# Mutating a minibinder against a PilT protein domain

The target, a PilT protein domain protein from the Patescibacteria group: MNRAIVDTNALVGFLVRGESALDYGLQKYDQLVVPTQVIFEAVYILGKEYGVDRGELVDLIVKVLRQDRIESERVIVLNTLLKYRDNRNLSLVDCYLWGLAQEMKCDILTADKKLAKHLLK

The starting binder, 89 residues long: MSEKLKEIIEDYERAEKNFDRLVRERGIENADLYIFVLKFHLLRLKRLIKELIEAGDDSEETIKKAKEVLENVKNKLKEVIEYSKRINS

Folding the sequences together gives this model.
Amino acid sequence: MNRAIVDTNALVGFLVRGESALDYGLQKYDQLVVPTQVIFEAVYILGKEYGVDRGELVDLIVKVLRQDRIESERVIVLNTLLKYRDNRNLSLVDCYLWGLAQEMKCDILTADKKLAKHLLK
Amino acid sequence: MSEKLKEIIEDYERAEKNFDRLVRERGIENADLYIFVLKFHLLRLKRLIKELIEAGDDSEETIKKAKEVLENVKNKLKEVIEYSKRINS
Repeated sequence: MNRAIVDTNALVGFLVRGESALDYGLQKYDQLVVPTQVIFEAVYILGKEYGVDRGELVDLIVKVLRQDRIESERVIVLNTLLKYRDNRNLSLVDCYLWGLAQEMKCDILTADKKLAKHLLK
Repeated sequence: MSEKLKEIIEDYERAEKNFDRLVRERGIENADLYIFVLKFHLLRLKRLIKELIEAGDDSEETIKKAKEVLENVKNKLKEVIEYSKRINS
């Protein structure tokens, strides 16, 4: 099984302009690995620099991540993105911490009591 | 013509060419993604037009061109939605 790691520019370029790097990679490799950091950078770029609404961002990324040959931390990332979509007062990082805590069944250590309270539900 | 408008036009034209090919070659799954991409470019154009008006840019030609491109993207979106409905029926 041959793999390649997808960088942020390849992902964003495909989504914005249909650039061929990602499509070519799907033809050449058995699996494309999209790291969690790359997904979050893409969400940031599409939201902040391109002005894409949070709900549409989540829908788009989910469509990409559900492709069979796309490998990712799907459970954590999907939980993060759904929390992010539904809670406009939370940052993506906050939602990721929540997603990790749910998956690992552990506490979040933070000096910010407001943040801890929001992330506990 | 504004640098932002040139960038959006270039992005959209590449997206249109590439996604037209992907839909033709790889089928309906890419039509749904293409609809989302077209909506994304509509939002970029609407935001730019609003910014140009608010900045007091008196270049009527730039605003007219931006509105023309906006209409082209709207028409393309209608075409892709219609195609998607026919395939799914």

The site was largely helical. It included the target's Phe14 to Gln27, with a loop at Gly18 and Glu19, and a second stretch from Leu46 to Gln67, with a loop from Gly51 to Asp53. At the start, the binder's first helix lay along target Val16 to Asp23, while its second helix met target Phe14, Val16, Tyr50 to Val52, and Leu60.

All structures and effects described here came from computation, and none was measured. Each mutant was built on the best design so far, the incumbent, and compared with it.

## 1. Tyr34Arg

Tyr34, in the binder's second helix, had no steady contact with the target. Tyr34Arg was predicted to weaken the interaction greatly, and the starting design remained the incumbent.

The mutant could not be placed on the target with confidence. Contacts do not explain this, though the tyrosine may have supported the binder's own fold.

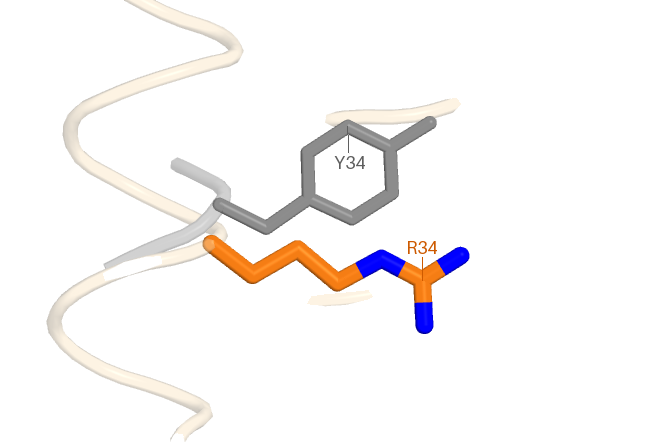
Tyr34Arg, with the old side chain gray and the new one orange; target residues, blue in the close-ups, are too distant to be drawn here. Only one of the repeated predictions is pictured each time, with dashes for its possible hydrogen bonds; a bond that most other predictions lack is treated as absent in the text.

## 2. Asn18Ser/Phe40Val

Asn18, in the first helix, hydrogen-bonded to the backbone of target Arg17 and Gly18. Phe40, in the second, rested against target Val16, Tyr50 and Val52. After both mutations, the binder showed a loss in predicted affinity, and the pair was dropped.

No reliable binding mode emerged. Serine has less reach than asparagine and valine less surface than phenylalanine, so either could have been responsible.

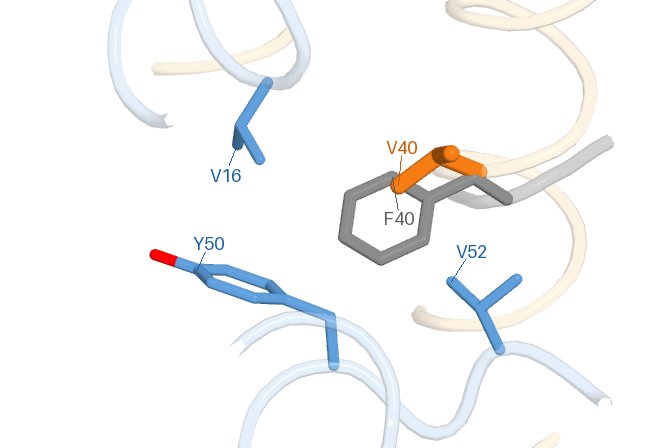
Phe40Val beside target Val16, Tyr50 and Val52.

## 3. Arg44Leu

Arg44, in the second helix, lay against target Tyr50. Computationally, the binder carrying Arg44Leu bound less well than the incumbent, which stayed.

Its position on the target was uncertain. Arginine can lay a long chain along an aromatic ring while keeping a polar tip available, a combination leucine probably could not replace.

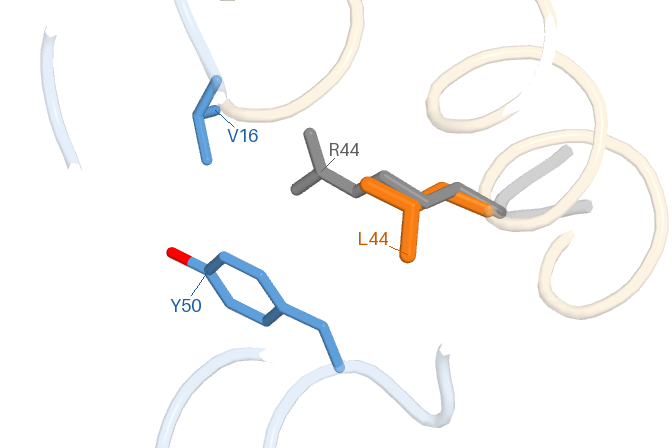
Arg44Leu with target Val16 and Tyr50.

## 4. Leu33Lys

Leu33, in the second helix, touched target Phe14. Against the target, the Leu33Lys form was predicted to perform far better, and it became the incumbent.

Lys33 kept Phe14 and added target Leu26 as the whole binder shifted. Binder Arg26 gained a hydrogen bond to target Gln27, and binder Phe36 reached target Val64 and Gln67. The salt bridges from binder Asp11 to target Arg17 and from binder Arg14 to target Glu19 were lost, as was binder Phe19's contact with target Gly18.

Lysine's long hydrocarbon stem can cover nonpolar residues while its charge stays in water. The new seating it allowed apparently outweighed the lost salt bridges.

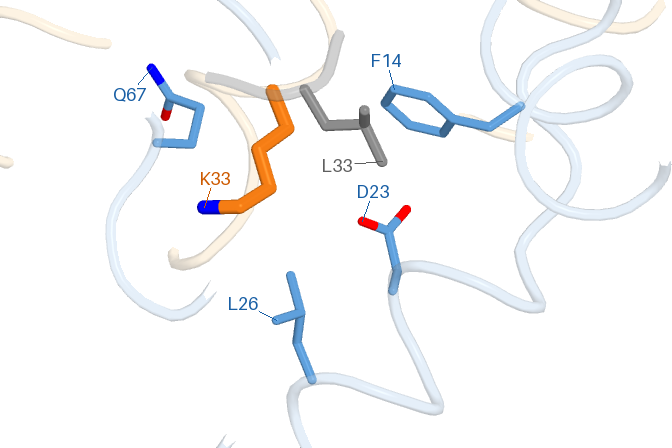
Leu33Lys near target Phe14, Asp23, Leu26 and Gln67, with the old binder laid onto the new pose.

## 5. Leu22Phe/Arg47Lys

Leu22, in the first helix, now leaned on target Asp23, and Arg47, in the second, on target Gly51. The binder carrying Leu22Phe/Arg47Lys outperformed the incumbent in modelled binding, and both mutations were carried forward.

Phe22 touched target Tyr24 as well as Asp23, while Lys47 only grazed target Gly51 to Asp53. Binder Arg26 gained contact with Tyr24 but lost its hydrogen bond to target Gln27, which binder Asn30 now touched. Better coverage of Tyr24 may have helped, but neither mutation was tested alone.

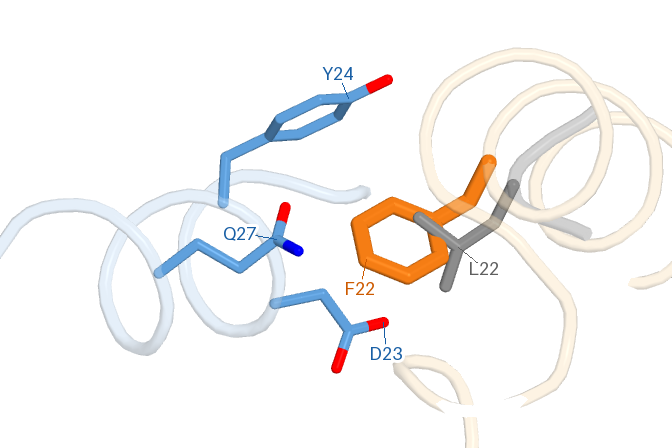
Leu22Phe with target Asp23, Tyr24 and Gln27.

## 6. Glu25Gln

Glu25, in the first helix, hydrogen-bonded to target Tyr24. With Glu25Gln, the binder was predicted to hold the target much more loosely, and the mutation was rejected.

Gln25 made no lasting contact. Binder Asn30 also lost target Gln27, and binder Phe40 lost target Leu57. A carboxylate accepts a hydrogen bond from a tyrosine hydroxyl more strongly than a neutral amide does, which may explain why so similar a shape did not suffice.

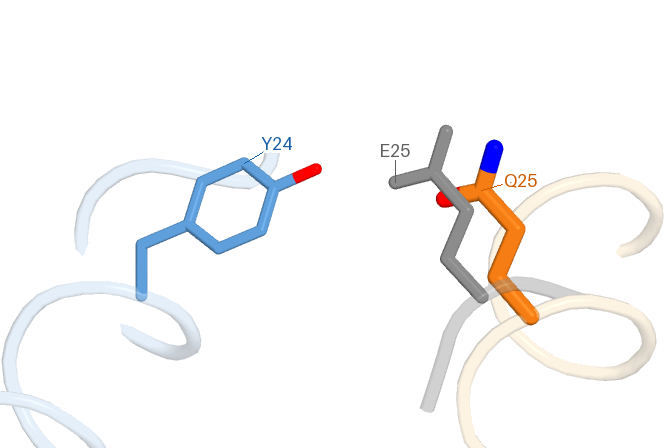
Glu25Gln with target Tyr24.

## 7. His41Trp

His41, in the second helix, touched target Val16 and hydrogen-bonded to its backbone. His41Trp sharply weakened the predicted interaction and was not kept.

The mutant found no dependable placement. A backbone hydrogen bond demands close, exact positioning, and the bulkier indole probably could not fit where the imidazole had.

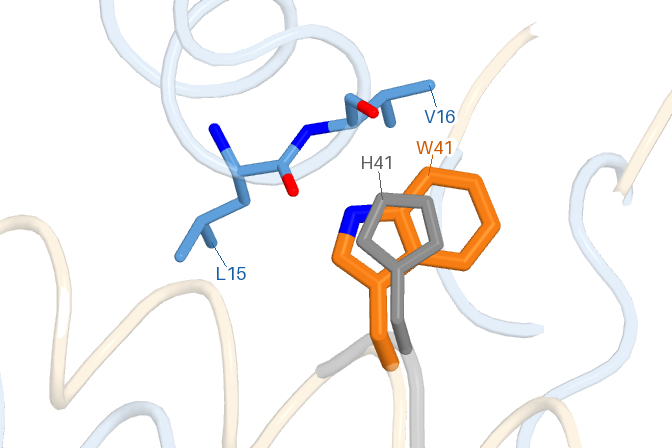
His41Trp near target Leu15 and Val16, with the mutant laid onto the earlier design's pose.

## 8. Ala15Met/Arg26His/Lys47Val

In the first helix, Ala15 sat against target Arg17, joined to it by a hydrogen bond between backbones, and Arg26 lay on target Tyr24 and Gln27. Lys47 brushed the target's Gly51 to Asp53 loop. These mutations brought a large loss in computed affinity, so the incumbent stood.

The complex was too uncertain to read. Methionine may have pushed the backbones apart, though the shorter side chains at 26 and 47 could also have contributed.

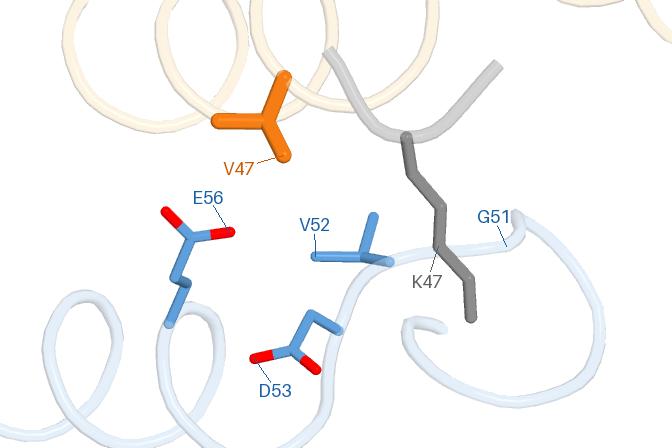
Lys47Val near target Gly51, Val52, Asp53 and Glu56, with the mutant laid onto the earlier design's pose.

## 9. Lys4Arg/Arg14Gln/Phe22Leu

These positions all lay in the first helix. Lys4 had no regular target contact, Arg14 pressed against the like-charged target Arg17, and Phe22 touched target Asp23 and Tyr24. Computationally, this mutant bound more favorably than the incumbent and replaced it.

Arg4 skimmed target Gly51, Gln14 only lightly met Arg17, and the restored Leu22 kept both of phenylalanine's partners. Binder Arg26 regained its hydrogen bond to target Gln27, and binder Phe36 added target Phe14, while binder Leu43 lost target Leu60. Relief of charge repulsion at position 14 is a plausible reason, although that mutation was not isolated.

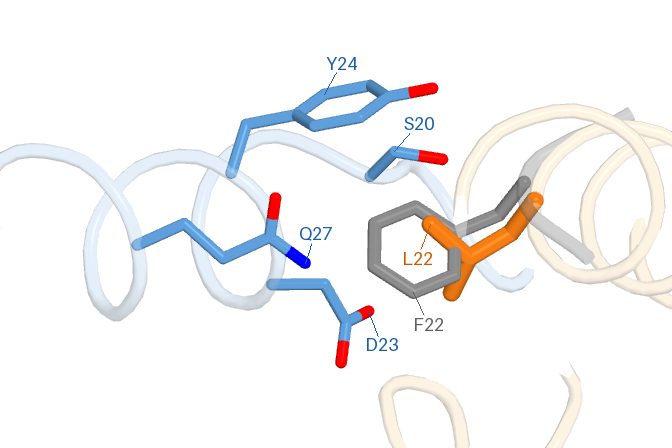
Phe22Leu with target Ser20, Asp23, Tyr24 and Gln27.

## 10. Asn30His

Asn30, in a loop of the binder, made glancing contact with target Asp23 and Gln27. The Asn30His form performed on a par with the incumbent in the prediction, so asparagine stayed.

His30 settled against Gln27, and binder Leu43 recovered target Leu60. Added contact did not bring a predicted gain, perhaps because this loop lay at the rim of the site.

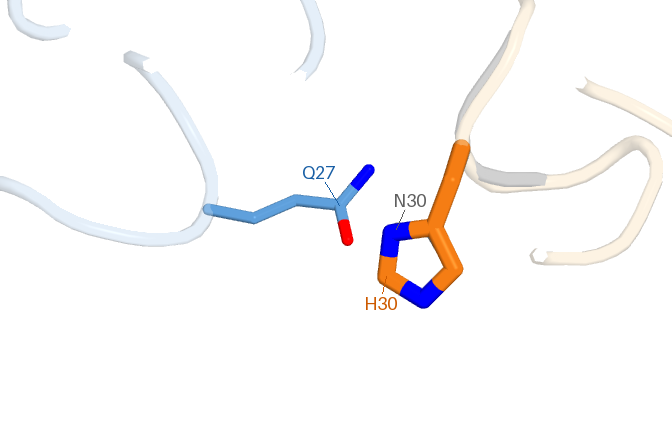
Asn30His with target Gln27.

## 11. Asp11Leu

Asp11, in the first helix, touched target Val16 and Arg17. The binder carrying Asp11Leu fell far short of the incumbent in modelled binding and was set aside.

No trustworthy complex was obtained. Although the original salt bridge had gone, a negative charge near Arg17 may still have been useful, and leucine offered none.

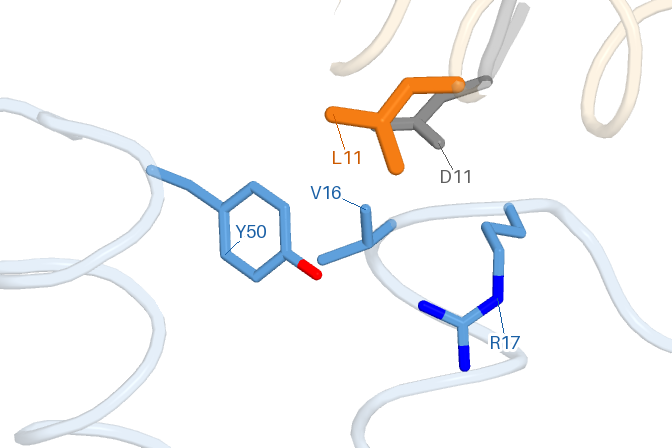
Asp11Leu with target Val16, Arg17 and Tyr50.

## 12. Arg26Ile/Phe40Ala/Lys47Tyr

Arg26 lay on target Tyr24 and hydrogen-bonded to target Gln27, while Lys47 touched target Val52. Phe40 by now nestled among target Leu15, Val16, Leu46, Tyr50, Val52, Leu57 and Leu60. This mutant was expected to bind far more loosely, and the incumbent was retained.

Its binding mode was unresolved. Alanine would leave the hydrophobic pocket mostly empty, and isoleucine cannot make arginine's hydrogen bond, but the effects could not be separated.

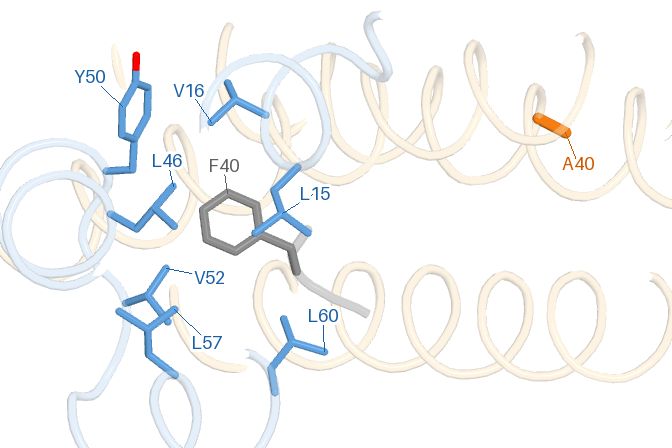
Phe40Ala among target Leu15, Val16, Leu46, Tyr50, Val52, Leu57 and Leu60, with the mutant laid onto the earlier design's pose.

## 13. Asn18Ala/Phe40Ile/Lys47Phe

Asn18 touched target Gly18 and hydrogen-bonded to the backbone of target Arg17. Phe40 occupied its pocket, and Lys47 lay against target Val52. Together, these mutations greatly weakened the predicted interaction, and none was adopted.

The model could not settle on an arrangement. Alanine's side chain makes no hydrogen bond, and branched isoleucine may fill the pocket less well than a flat ring. The share due to position 47 was unknown.

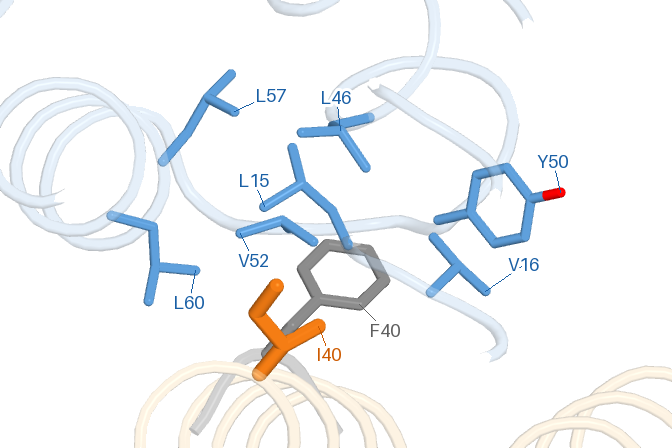
Phe40Ile among target Leu15, Val16, Leu46, Tyr50, Val52, Leu57 and Leu60.

## 14. Asp11Gln/Ala15Tyr/Lys33Asp

Asp11 met target Val16 and Arg17, Ala15 shared a backbone hydrogen bond with Arg17, and Lys33 stretched across target Phe14, Leu26 and Gln67. After these mutations, computed affinity dropped steeply, leaving the incumbent in place.

No confident docking resulted, and each mutation offered a possible cause. Glutamine removed the charge near Arg17, tyrosine added bulk at a close approach, and aspartate put a short acid near nonpolar residues and target Asp23.

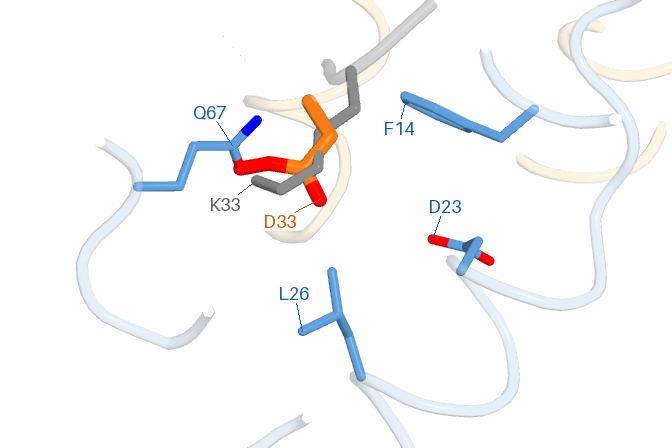
Lys33Asp with target Phe14, Asp23, Leu26 and Gln67.

## 15. Phe40Gly

Phe40 filled the pocket lined by target residues including Leu15, Leu46, Tyr50 and Leu57. Computationally, the binder carrying Phe40Gly bound far less well, so phenylalanine stayed.

The mutant had no well-defined position on the target. This time the loss could be traced to position 40 alone, in line with the valine, alanine and isoleucine mutants. All probably underfilled the pocket, and glycine may also have destabilized the helix.

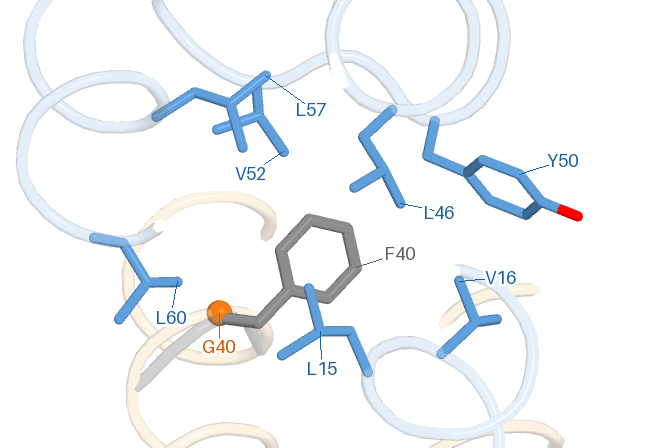
Phe40Gly among target Leu15, Val16, Leu46, Tyr50, Val52, Leu57 and Leu60, with the mutant laid onto the earlier design's pose.

## 16. Arg4Val/Leu22Phe/Phe36Met

Arg4 just reached target Gly51, and Leu22 touched target Asp23 and Tyr24. Phe36, in the second helix, lay against target Phe14, Leu60, Lys63, Val64 and Gln67. This form was predicted to perform much worse than the incumbent and was discarded.

Val4 had no steady contact, Phe22 kept only Asp23, and Met36 lost Leu60. Binder Lys33 traded target Leu26 and Gln67 for a salt bridge with Asp23, binder Arg26 left Tyr24, and binder His41 gained contact with target Val16. The new salt bridge apparently could not make up for the lost packing. Since an earlier incumbent had carried Phe22, suspicion leaned toward the other mutations, without proof.

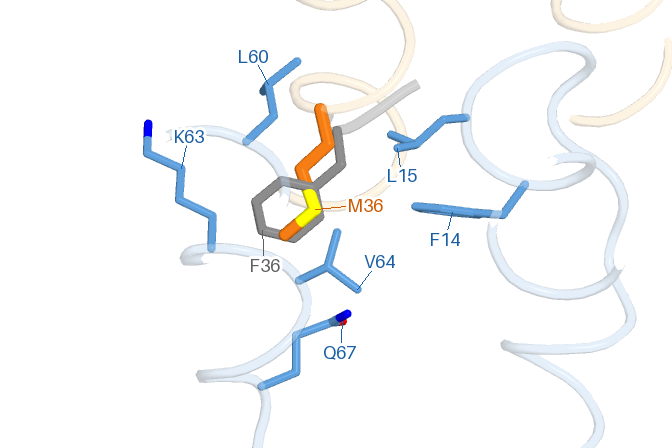
Phe36Met with target Phe14, Leu15, Leu60, Lys63, Val64 and Gln67.

## 17. Asp11Leu/Phe36Gly/His41Asp

Asp11 adjoined target Val16 and Arg17, Phe36 spanned target Phe14 and the helix bearing Leu60 and Val64, and His41 hydrogen-bonded to the Val16 backbone. This mutant trailed the incumbent by a wide margin in predicted binding and was rejected.

Its placement was unreliable. Asp11Leu alone had already caused a large predicted loss, so little could be concluded about removing the ring at 36 or the hydrogen-bond donor at 41.

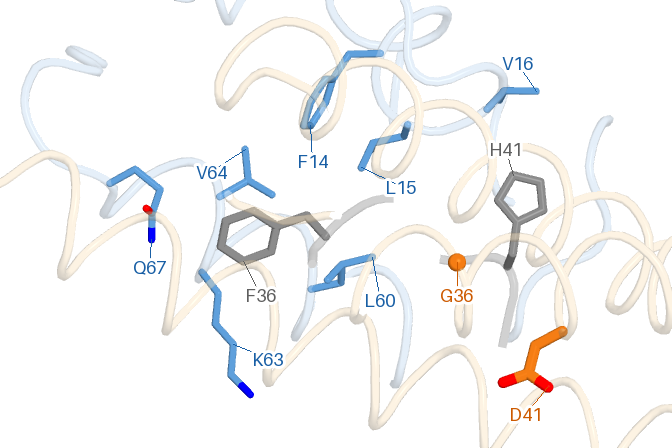
Phe36Gly and His41Asp near target Phe14, Val16, Leu60 and Val64, with the mutant laid onto the earlier design's pose.

## The final design

The best design was mutant 9, which differed from the start by Lys4Arg/Arg14Gln/Leu33Lys/Arg47Lys. It was predicted to bind far better than the starting binder, with a confidently modelled interface.

Its sequence: MSERLKEIIEDYEQAEKNFDRLVRERGIENADKYIFVLKFHLLRLKKLIKELIEAGDDSEETIKKAKEVLENVKNKLKEVIEYSKRINS

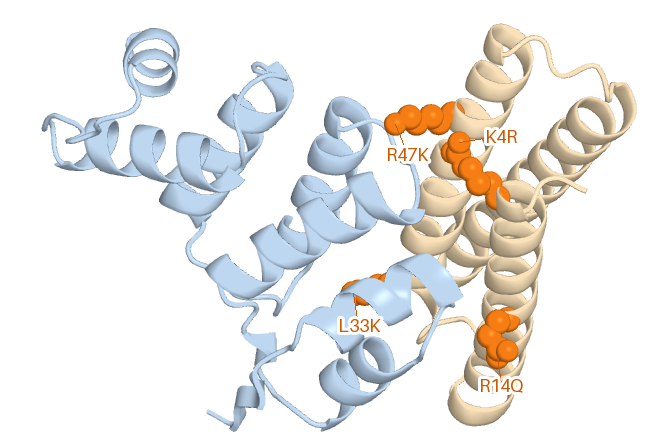
The final complex, with the target pale blue, the binder pale orange and the side chains that differ from the start as orange spheres.

## What the target wants from a binder

The predictions favored a hydrophobic center supplied by the binder's second helix. Phe40 filled the pocket between target Leu15, Val16, Tyr50 and Leu57, while Phe36 and Val37 covered target Phe14. Lysine at 33, reaching target Phe14 and Leu26, gave the only predicted gain attributable to a single mutation.

Around this center, they favored specific polar side chains: aspartate at 11 near target Arg17, glutamate at 25 for target Tyr24, histidine at 41 for the target Val16 backbone, and arginine at 44 along target Tyr50. Evidence from combined mutants, which was weaker, supported a small residue at 15, asparagine at 18, arginine at 26 and a neutral residue at 14. Position 30 accepted either asparagine or histidine.

The predictions argued against shrinking Phe40, enlarging His41, removing the charge at 11, 25 or 44, and replacing Tyr34 with arginine, even though that tyrosine had no steady target contact. They also gave little reason to pursue salt bridges at the expense of packing.